Antibody replacements against a Pedobacter response regulator

The binder covers a surface of a Pedobacter response regulator formed mainly by two helices and nearby loops, where acidic and hydrophobic side chains mingle. The structures and binding effects described here are all computed, and none is measured.

Target sequence: MRKVLIIEDDIDILNVMTTILKDSYHVLPISSPRQWKNDVEEFQPDIAIIDVHLGDEDGINICRELKSNSKTSHIKLVVTSALVIQPERLKEYCDAYLEKPFEIDNFTEIIEDVQLK

Starting antibody Fv: VH: EVQLQESGPSLVKPSQTLSLTCSVTGDSITRGPSSWIRKFPGNKLEYMGYINRRGSTSYHPSLKSRISITRDTSKNQYYLQLNSVTTEDTATYYCARNLLEYWGQGTSVTVSS VL: DIVLTQSPATLSVTPGDSVSLSCRASQSVEIFLHWYQQKSHESPRLLIKYAYILNSGIPSRFSGSGSGTDFTLSINSVETEDFGMYFCQQAARKPRTFGGGTKLEIK

Predicted complex (target, then binder):
């Protein structure tokens, strides 16, 4: 199974995402980005789902760091947000975007599609 | 602010085609699925179907032979076409998006001779 | 099709009462059940998503619980603005289906 890391500080949303993916993917859910570099190194995800707003931390910065490091630039990045974000800003640091609240089918389709890029 | 608005006829004769438009502002229809729901007299809701972000459709099996959901991304609109209507298709029709968080006002359609 | 059975069909209460509305699925929908409110001449409004998550802007007197086949929408201290229809909707399997609704009305 492919490996999916989820960084989402809302525990309820994190649980929903995990429940949707657990039958098809090996999922590591984390509610705090404090140790995200270690979490990526130990888990070795194929896909990372990263909320834009992680308390005081900016999820876009995590995406930028992952894309700029040759050891992690292969990870497919899905950014999630409750706000509409300009698409041209997203292309430089993520491979797909998921608007909240999300439909189950839309969520799974975005995860499937990002793997084909 | 995301807004949806249905438009189309309020009266359609049996055997004709019902055509409705949902105009969307404040978000792009290419970001997620776009749905049609109807409410019958007696307060019964039916999820008619949707067109997903890829442009592929999913329809309620009872409607599959008669329904078409399409979109025009340049106008940020999506459409319902229901062929061969009968009086049983009399309902209020809603467009809805984003886990059905955003709904139009609904448009009442009567099928009558 | 997954059939959602809502009970009671009608619930008559006085403002200030606390109430529970039931939704039972004909087969498991896990947590993929949502609750909507519809007042007269209004569009439906999403209240609870994924069985228990309160939607943004919904008063905290609303809550949801359950998983699998049995789900409950609870309203602590009903207010006059809460009267109307309540529907559950499952998103676990196609076709998506709605329950028949519960009418919450003033006693």
């Amino acid at each position: 199974m492919r490996k999916v890391l989820i960084i989402e500080d809302d525990i309820d949303i994190l649980n929903v995402m995990t429940t949707i993916l657990k039958d098809s993917y090996h999922v590591l859910p984390i509610s705090s980005p404090r140790q995200w570099k270690n979490d990526v190194e130990e888990f070795q995800p194929d896909i990372a789902i990263i909320d834009v707003h992680l308390g005081d931390e900016d999820g876009i910065n995590i995406c930028r760091e992952l894309k700029s490091n040759s050891k992690t630039s292969h990870i497919k990045l899905v950014v999630t947000s409750a706000l509409v974000i300009q698409p041209e800003r997203l292309k430089e640091y993520c491979d797909a975007y998921l608007e909240k609240p999300f439909e189950i089918d839309n969520f799974t389709e975005i995860i499937e599609d990002v793997q084909l890029k | 602010e995301v807004q949806l608005q249905e438009s189309g006829p309020s009266l359609v004769k049996p055997s004709q085609t019902l055509s409705l438009t949902c105009s969307v502002t404040g978000d792009s229809i290419t970001r997620g699925p776009s749905s049609w729901i109807r409410k019958f007299p007696g307060n019964k809701l039916e999820y008619m179907g949707y067109i997903n972000r890829r442009g592929s459709t999913s329809y309620h099996p009872s409607l599959k032979s008669r329904i078409s959901i399409t979109r025009d991304t340049s106008k940020n609109q999506y459409y319902l076409q229901l062929n061969s209507v009968t009086t049983e298709d009399t309902a209020t029709y809603y467009c809805a998006r984003n886990l059905l968080e955003y709904w139009g006002q609904g448009t009442s359609v009567t099928v009558s001779s | 099709d997954i059939v959602l059975t809502q009970s009671p069909a009608t619930l008559s209460v006085t403002p200030g009462d606390s109430v529970s509305l039931s939704c039972r699925a004909s087969q498991s929908v896990e947590i993929f059940l949502h609750w909507y409110q519809q007042k007269s001449h209004e569009s439906p409004r999403l209240l609870i998503k994924y069985a228990y998550i309160l939607n943004s802007g919904i008063p905290s007197r609303f809550s949801g619980s359950g998983s699998g086949t049995d789900f409950t929408l609870s309203i602590n201290s009903v207010e006059t603005e809460d009267f109307g229809m309540y529907f559950c909707q499952q998103a676990a399997r196609k076709p998506r289906t709605f329950g028949g609704g519960t009418k919450l009305e003033i006693k």

Positions are numbered sequentially along each chain, not by an antibody convention. Each round is compared with the best design so far.

1. With N to I at heavy-chain position 52 and I to R at light-chain position 53, is this a stronger binder? No, it is predicted to be far weaker. Heavy-chain N52 hydrogen-bonds to target E109, which isoleucine's side chain cannot do, and light-chain I53 rests against target D12. Arginine might seem to suit that acid, but the variant has no reliable modelled placement.

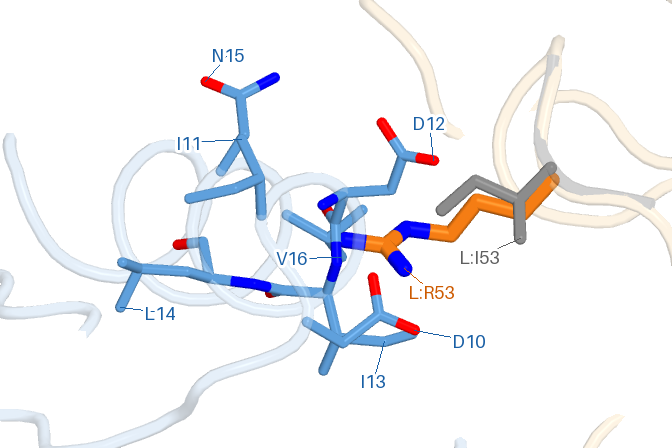
Light-chain I to R at position 53, overlaid on the earlier pose near target D12, with the old side chain gray, the new one orange and target residues blue. Dashes in these pictures mark polar contacts in a single prediction; a bond that most other predictions lack is treated as absent in the text.

2. Is there any benefit from L to I at heavy-chain position 99 and Y to K at light-chain position 50? None; they are a large predicted liability. Heavy-chain L99 lies along target P101, F102 and E103, while light-chain Y50 covers target V16 and I104 and hydrogen-bonds to the F102 backbone. The variant's pose is uncertain, but changed branching or a charge could disturb this largely hydrophobic fit.

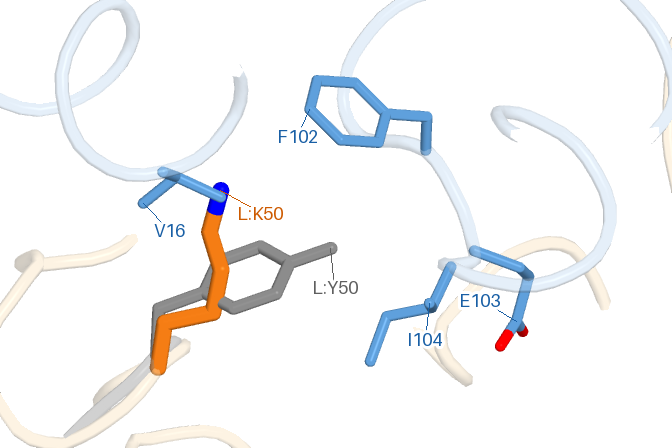
Light-chain Y to K at position 50, overlaid on the earlier pose by target V16, F102 and I104.

3. Which way do N to R at heavy-chain position 98 and Y to S at light-chain position 50 shift affinity? Sharply downward, in the prediction. No dependable pose emerges. Arginine may be too long to replace heavy-chain N98's hydrogen bond to the target P101 backbone, and serine lacks the ring that covers target V16 and I104.

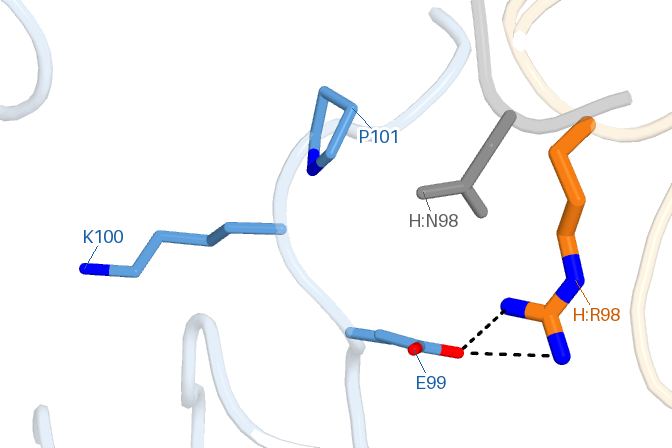
Heavy-chain N to R at position 98, near target E99, K100 and P101.

4. If I introduce D to Y at heavy-chain position 27 and R to Y at light-chain position 96, does binding go down? No, predicted binding holds about steady. Heavy-chain Y27 hydrogen-bonds to target E99, replacing an acid that sat near that like charge. Light-chain Y96 offers target D105 a hydrogen bond instead of a salt bridge. Gain and loss may cancel, and neither replacement is kept.

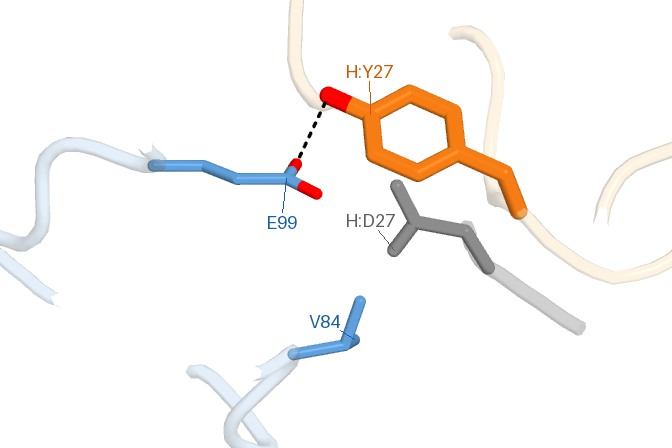
Heavy-chain D to Y at position 27, beside target V84 and E99.

5. Should I prioritize G to N at heavy-chain position 32 with L to R at heavy-chain position 99? No, predicted binding falls steeply. Heavy-chain G32 only grazes target N106, whereas L99 fits against target P101 and F102. Arginine may suit those nonpolar neighbors poorly, though the unresolved pose leaves this a guess.

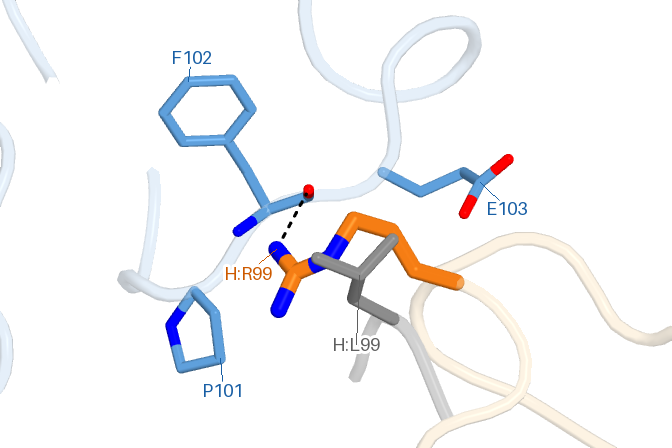
Heavy-chain L to R at position 99, by target P101, F102 and E103.

6. Does R to K at both heavy-chain positions 31 and 53 make a stronger binder? No, a much weaker one is predicted, with no trustworthy pose. Heavy-chain R31 hydrogen-bonds to the target I85 backbone and leans on P87 and Y97; heavy-chain R53 pairs with target D113 and bonds to the E109 backbone. Lysine keeps the charge, so arginine's flat, hydrogen-bonding tip probably matters at one or both sites.

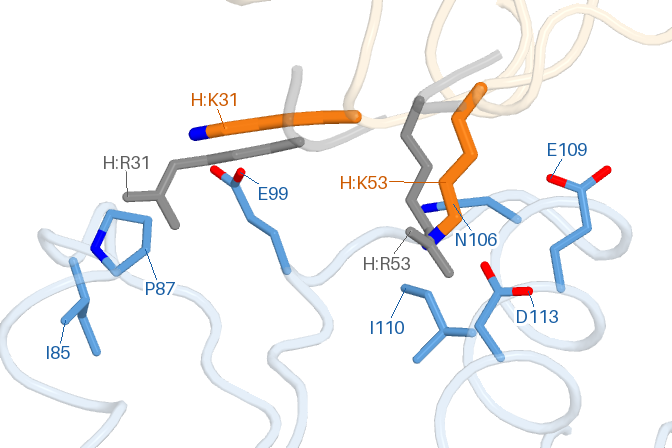
Heavy-chain R to K at positions 31 and 53, near target I85, P87, E109 and D113.

7. Is anything gained from heavy-chain Y to S at position 50, R to K at 53 and L to N at 99, plus light-chain A to L at 91? Nothing; predicted binding suffers badly. The set removes the tyrosine that hydrogen-bonds to target D105, alters the partners of target D113 and F102, and adds bulk near target I104. Without a credible pose, the causes cannot be separated.

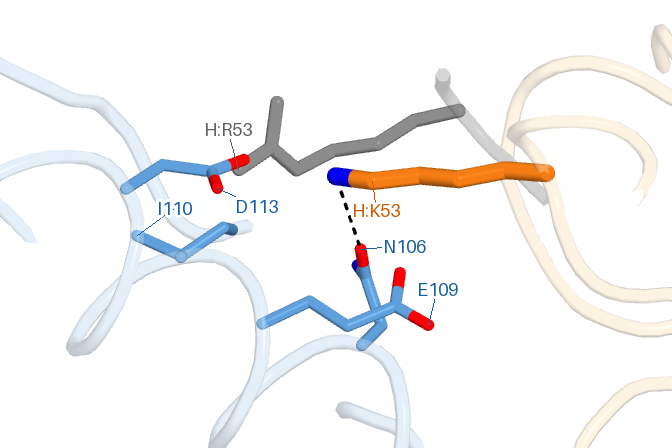
Heavy-chain R to K at position 53, beside target E109, I110 and D113.

8. Where does affinity go with heavy-chain G to S at position 32, Y to I at 50, N to A at 52 and N to V at 98? Far downward, by computation. Heavy-chain S32 still only brushes target N106. The other replacements give up hydrogen bonds to target D105, E109 and the P101 backbone, and heavy-chain R31 loses its bond to target I85. New contacts elsewhere apparently cannot compensate.

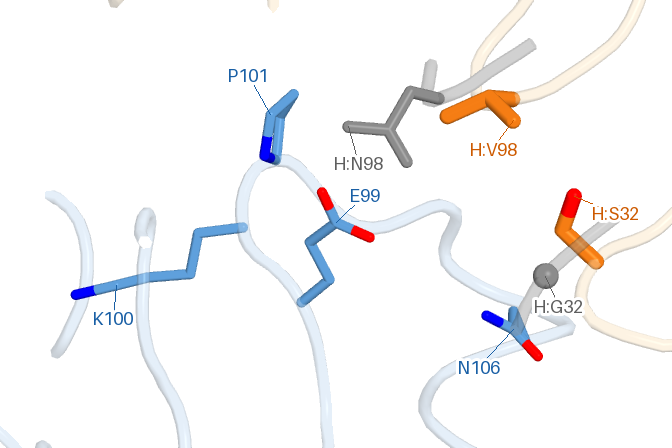
Heavy-chain N to V at position 98 and G to S at 32, near target P101 and N106.

9. If I introduce heavy-chain R to H at position 54 with light-chain F to M at 32, K to L at 49 and I to R at 53, does binding drop? Yes, a large drop is predicted, and the placement is unreliable. Mostly neutral histidine is unlikely to sustain heavy-chain R54's salt bridges to target E112 and D113. Methionine lacks the ring that light-chain F32 sets against target I20 and I104.

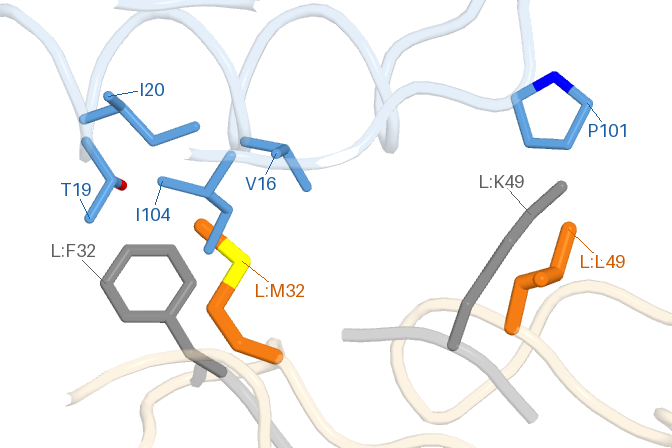
Light-chain F to M at position 32 and K to L at 49, near target I20, P101 and I104.

10. Is heavy-chain L to N at position 100, with light-chain I to T at 31, F to M at 32 and K to D at 49, worth prioritizing? No, expected binding falls far. Heavy-chain L100 and light-chain K49 hardly reach the target, but light-chain I31 and F32 cover target V16, T19, I20 and I104. Thinning that hydrophobic cover may hurt, although no firm pose confirms it.

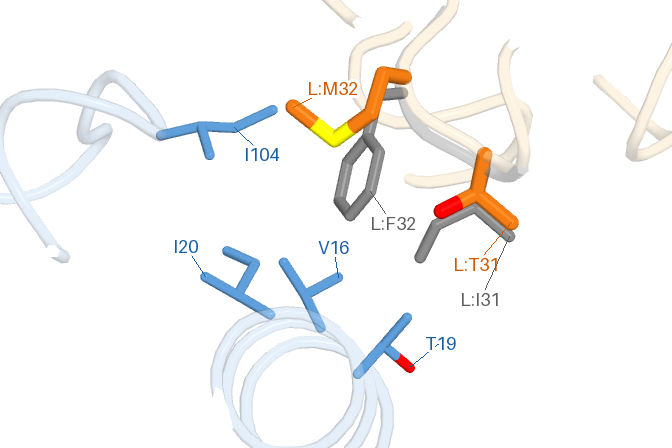
Light-chain F to M at position 32 and I to T at 31, overlaid on the earlier pose by target V16, T19, I20 and I104.

11. Is the variant with heavy-chain P to L at position 33 and E to F at 101 a stronger binder? Yes, it is predicted to be stronger. Heavy-chain L33 stays against target E103 but leaves N106, and heavy-chain F101 still meets target P101. Some contacts disappear elsewhere, so contacts do not explain the gain; removing an acid near an acidic surface may help. Both replacements carry forward.

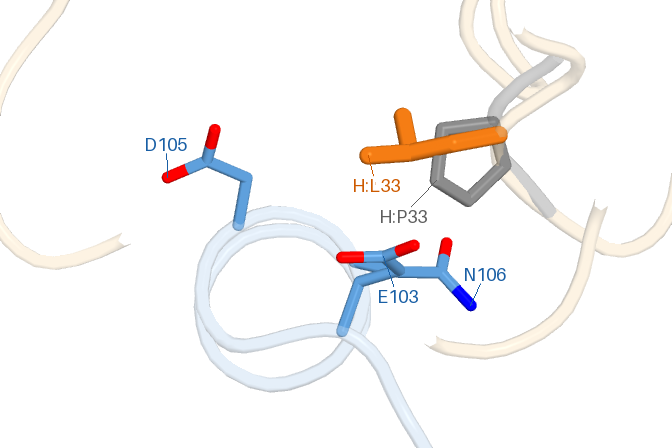
Heavy-chain P to L at position 33, near target E103, D105 and N106.

12. Any benefit from heavy-chain G to N at position 32 and R to N at 54, with light-chain F to V at 32 and R to K at 96? None; together they are a predicted liability. Heavy-chain N32 adds hydrogen bonds to target E99 and N106, and light-chain K96 keeps the salt bridges to target E103 and D105. However, heavy-chain N54 trades salt bridges with target E112 and D113 for hydrogen bonds to E109, and light-chain V32 misses target I20. These losses plausibly dominate.

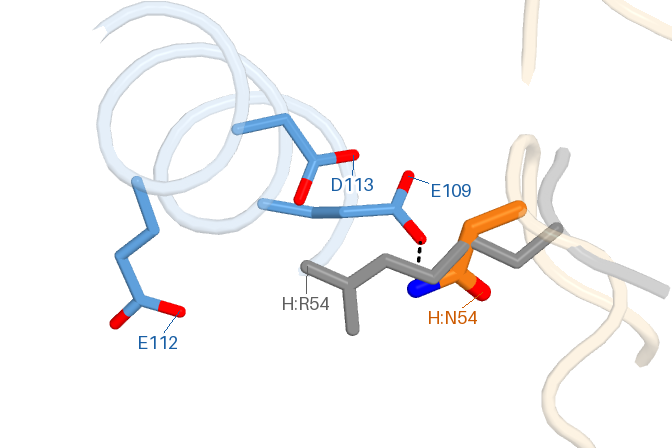
Heavy-chain R to N at position 54, by target E109, E112 and D113.

13. How does affinity shift with heavy-chain R to K at position 31, L to D at 33, N to T at 98 and F to S at 101? The prediction is steeply downward. Heavy-chain K31 still pairs with target E99 but loses I85, P87 and Y97. Heavy-chain D33 faces like charges at target E103 and D105, heavy-chain T98 gives up a hydrogen bond to target E99, and heavy-chain S101 lets go of target P101. Each could contribute.

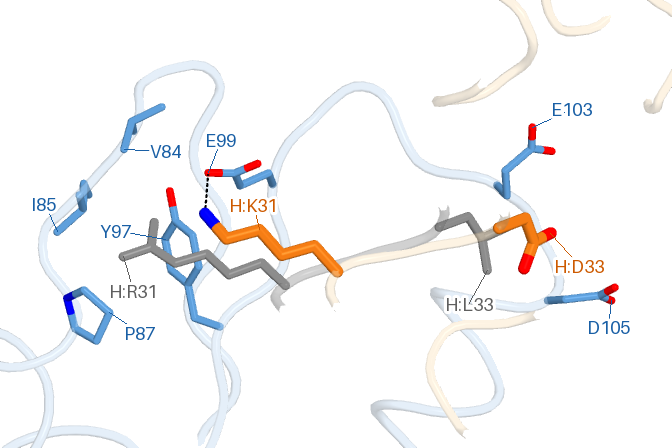
Heavy-chain R to K at position 31 and L to D at 33, near target I85, E99, E103 and D105.

14. If I introduce heavy-chain N to K at position 52 and L to H at 99, with light-chain I to F at 31 and F to M at 32, does binding go down? Yes, it is predicted to plunge. The original side chains hydrogen-bond to target E109 and fit against target P101, V16, I20 and I104. Their new shapes may fit poorly, but the pose is too uncertain to tell.

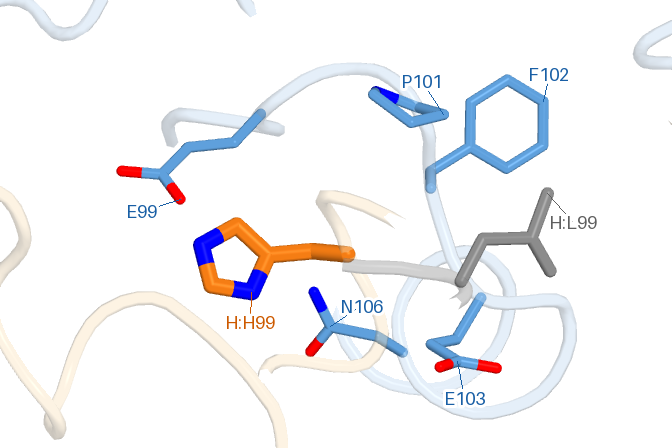
Heavy-chain L to H at position 99, overlaid on the earlier pose by target P101, F102 and E103.

15. Should I prioritize light-chain E to D at position 30 and A to V at 91? There is no particular reason to; predicted binding is about unchanged. Light-chain E30 has no lasting target contact, and D30 merely skims target T19. Light-chain V91, like the alanine, just grazes target I104. Neither is adopted here.

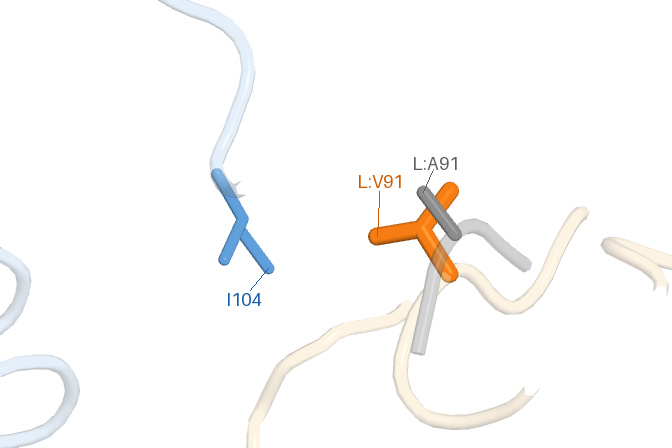
Light-chain A to V at position 91, beside target I104.

16. Does heavy-chain F to R at position 101, with light-chain E to D at 30, N to D at 55 and R to K at 96, give a stronger binder? Yes, the model predicts so. Heavy-chain R101 still rests on target P101, and light-chain K96 pairs with target D105 but no longer E103. Light-chain D30 and D55 make little or no contact, while heavy-chain L33 and Y50 gain packing against target N106 and D105. Arginine may suit the acidic surroundings, but no replacement earns sole credit. All are kept.

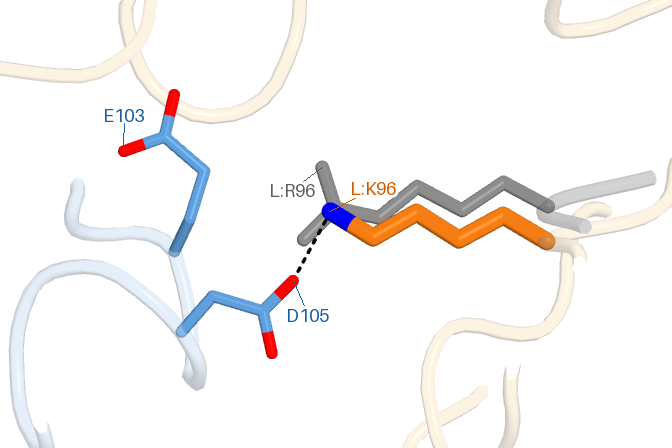
Light-chain R to K at position 96, near target E103 and D105.

The round 16 design is the best overall, with a confidently modelled interface and predicted binding far above the start. It carries heavy-chain L33 and R101 and light-chain D30, D55 and K96.

Final sequence: VH: EVQLQESGPSLVKPSQTLSLTCSVTGDSITRGLSSWIRKFPGNKLEYMGYINRRGSTSYHPSLKSRISITRDTSKNQYYLQLNSVTTEDTATYYCARNLLRYWGQGTSVTVSS VL: DIVLTQSPATLSVTPGDSVSLSCRASQSVDIFLHWYQQKSHESPRLLIKYAYILDSGIPSRFSGSGSGTDFTLSINSVETEDFGMYFCQQAARKPKTFGGGTKLEIK

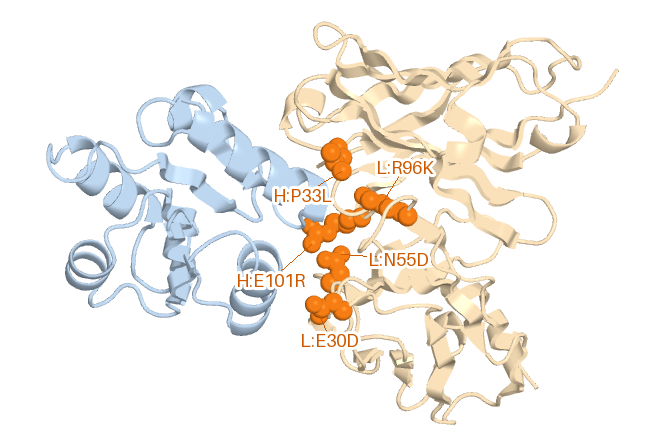
The final complex, with the target pale blue, the binder pale orange and side chains that differ from the start as orange spheres.

Because replacements always come in groups, the lessons for single positions are inferences. The predictions favor hydrophobic cover for target V16, I20, P101, F102 and I104, supplied by heavy-chain L99 and light-chain I31, F32 and Y50. Around it, they favor arginines at heavy-chain 31, facing target I85 and E99, and at heavy-chain 53 and 54, facing target D113. They also favor hydrogen-bonding side chains at heavy-chain Y50, N52 and N98, for target D105, E109 and E99 respectively. Leucine at heavy-chain 33, arginine at heavy-chain 101 and lysine at light-chain 96 belong to the preferred combination, while light-chain 30 and 91 tolerate small changes.

The predictions argue against reshaping the hydrophobic cover, stripping those hydrogen bonds, exchanging heavy-chain R31 or R53 for lysine, or placing an acid beside target E103 and D105. Positive charge alone does not appear to be enough for this acidic target; the side chain also has to fit.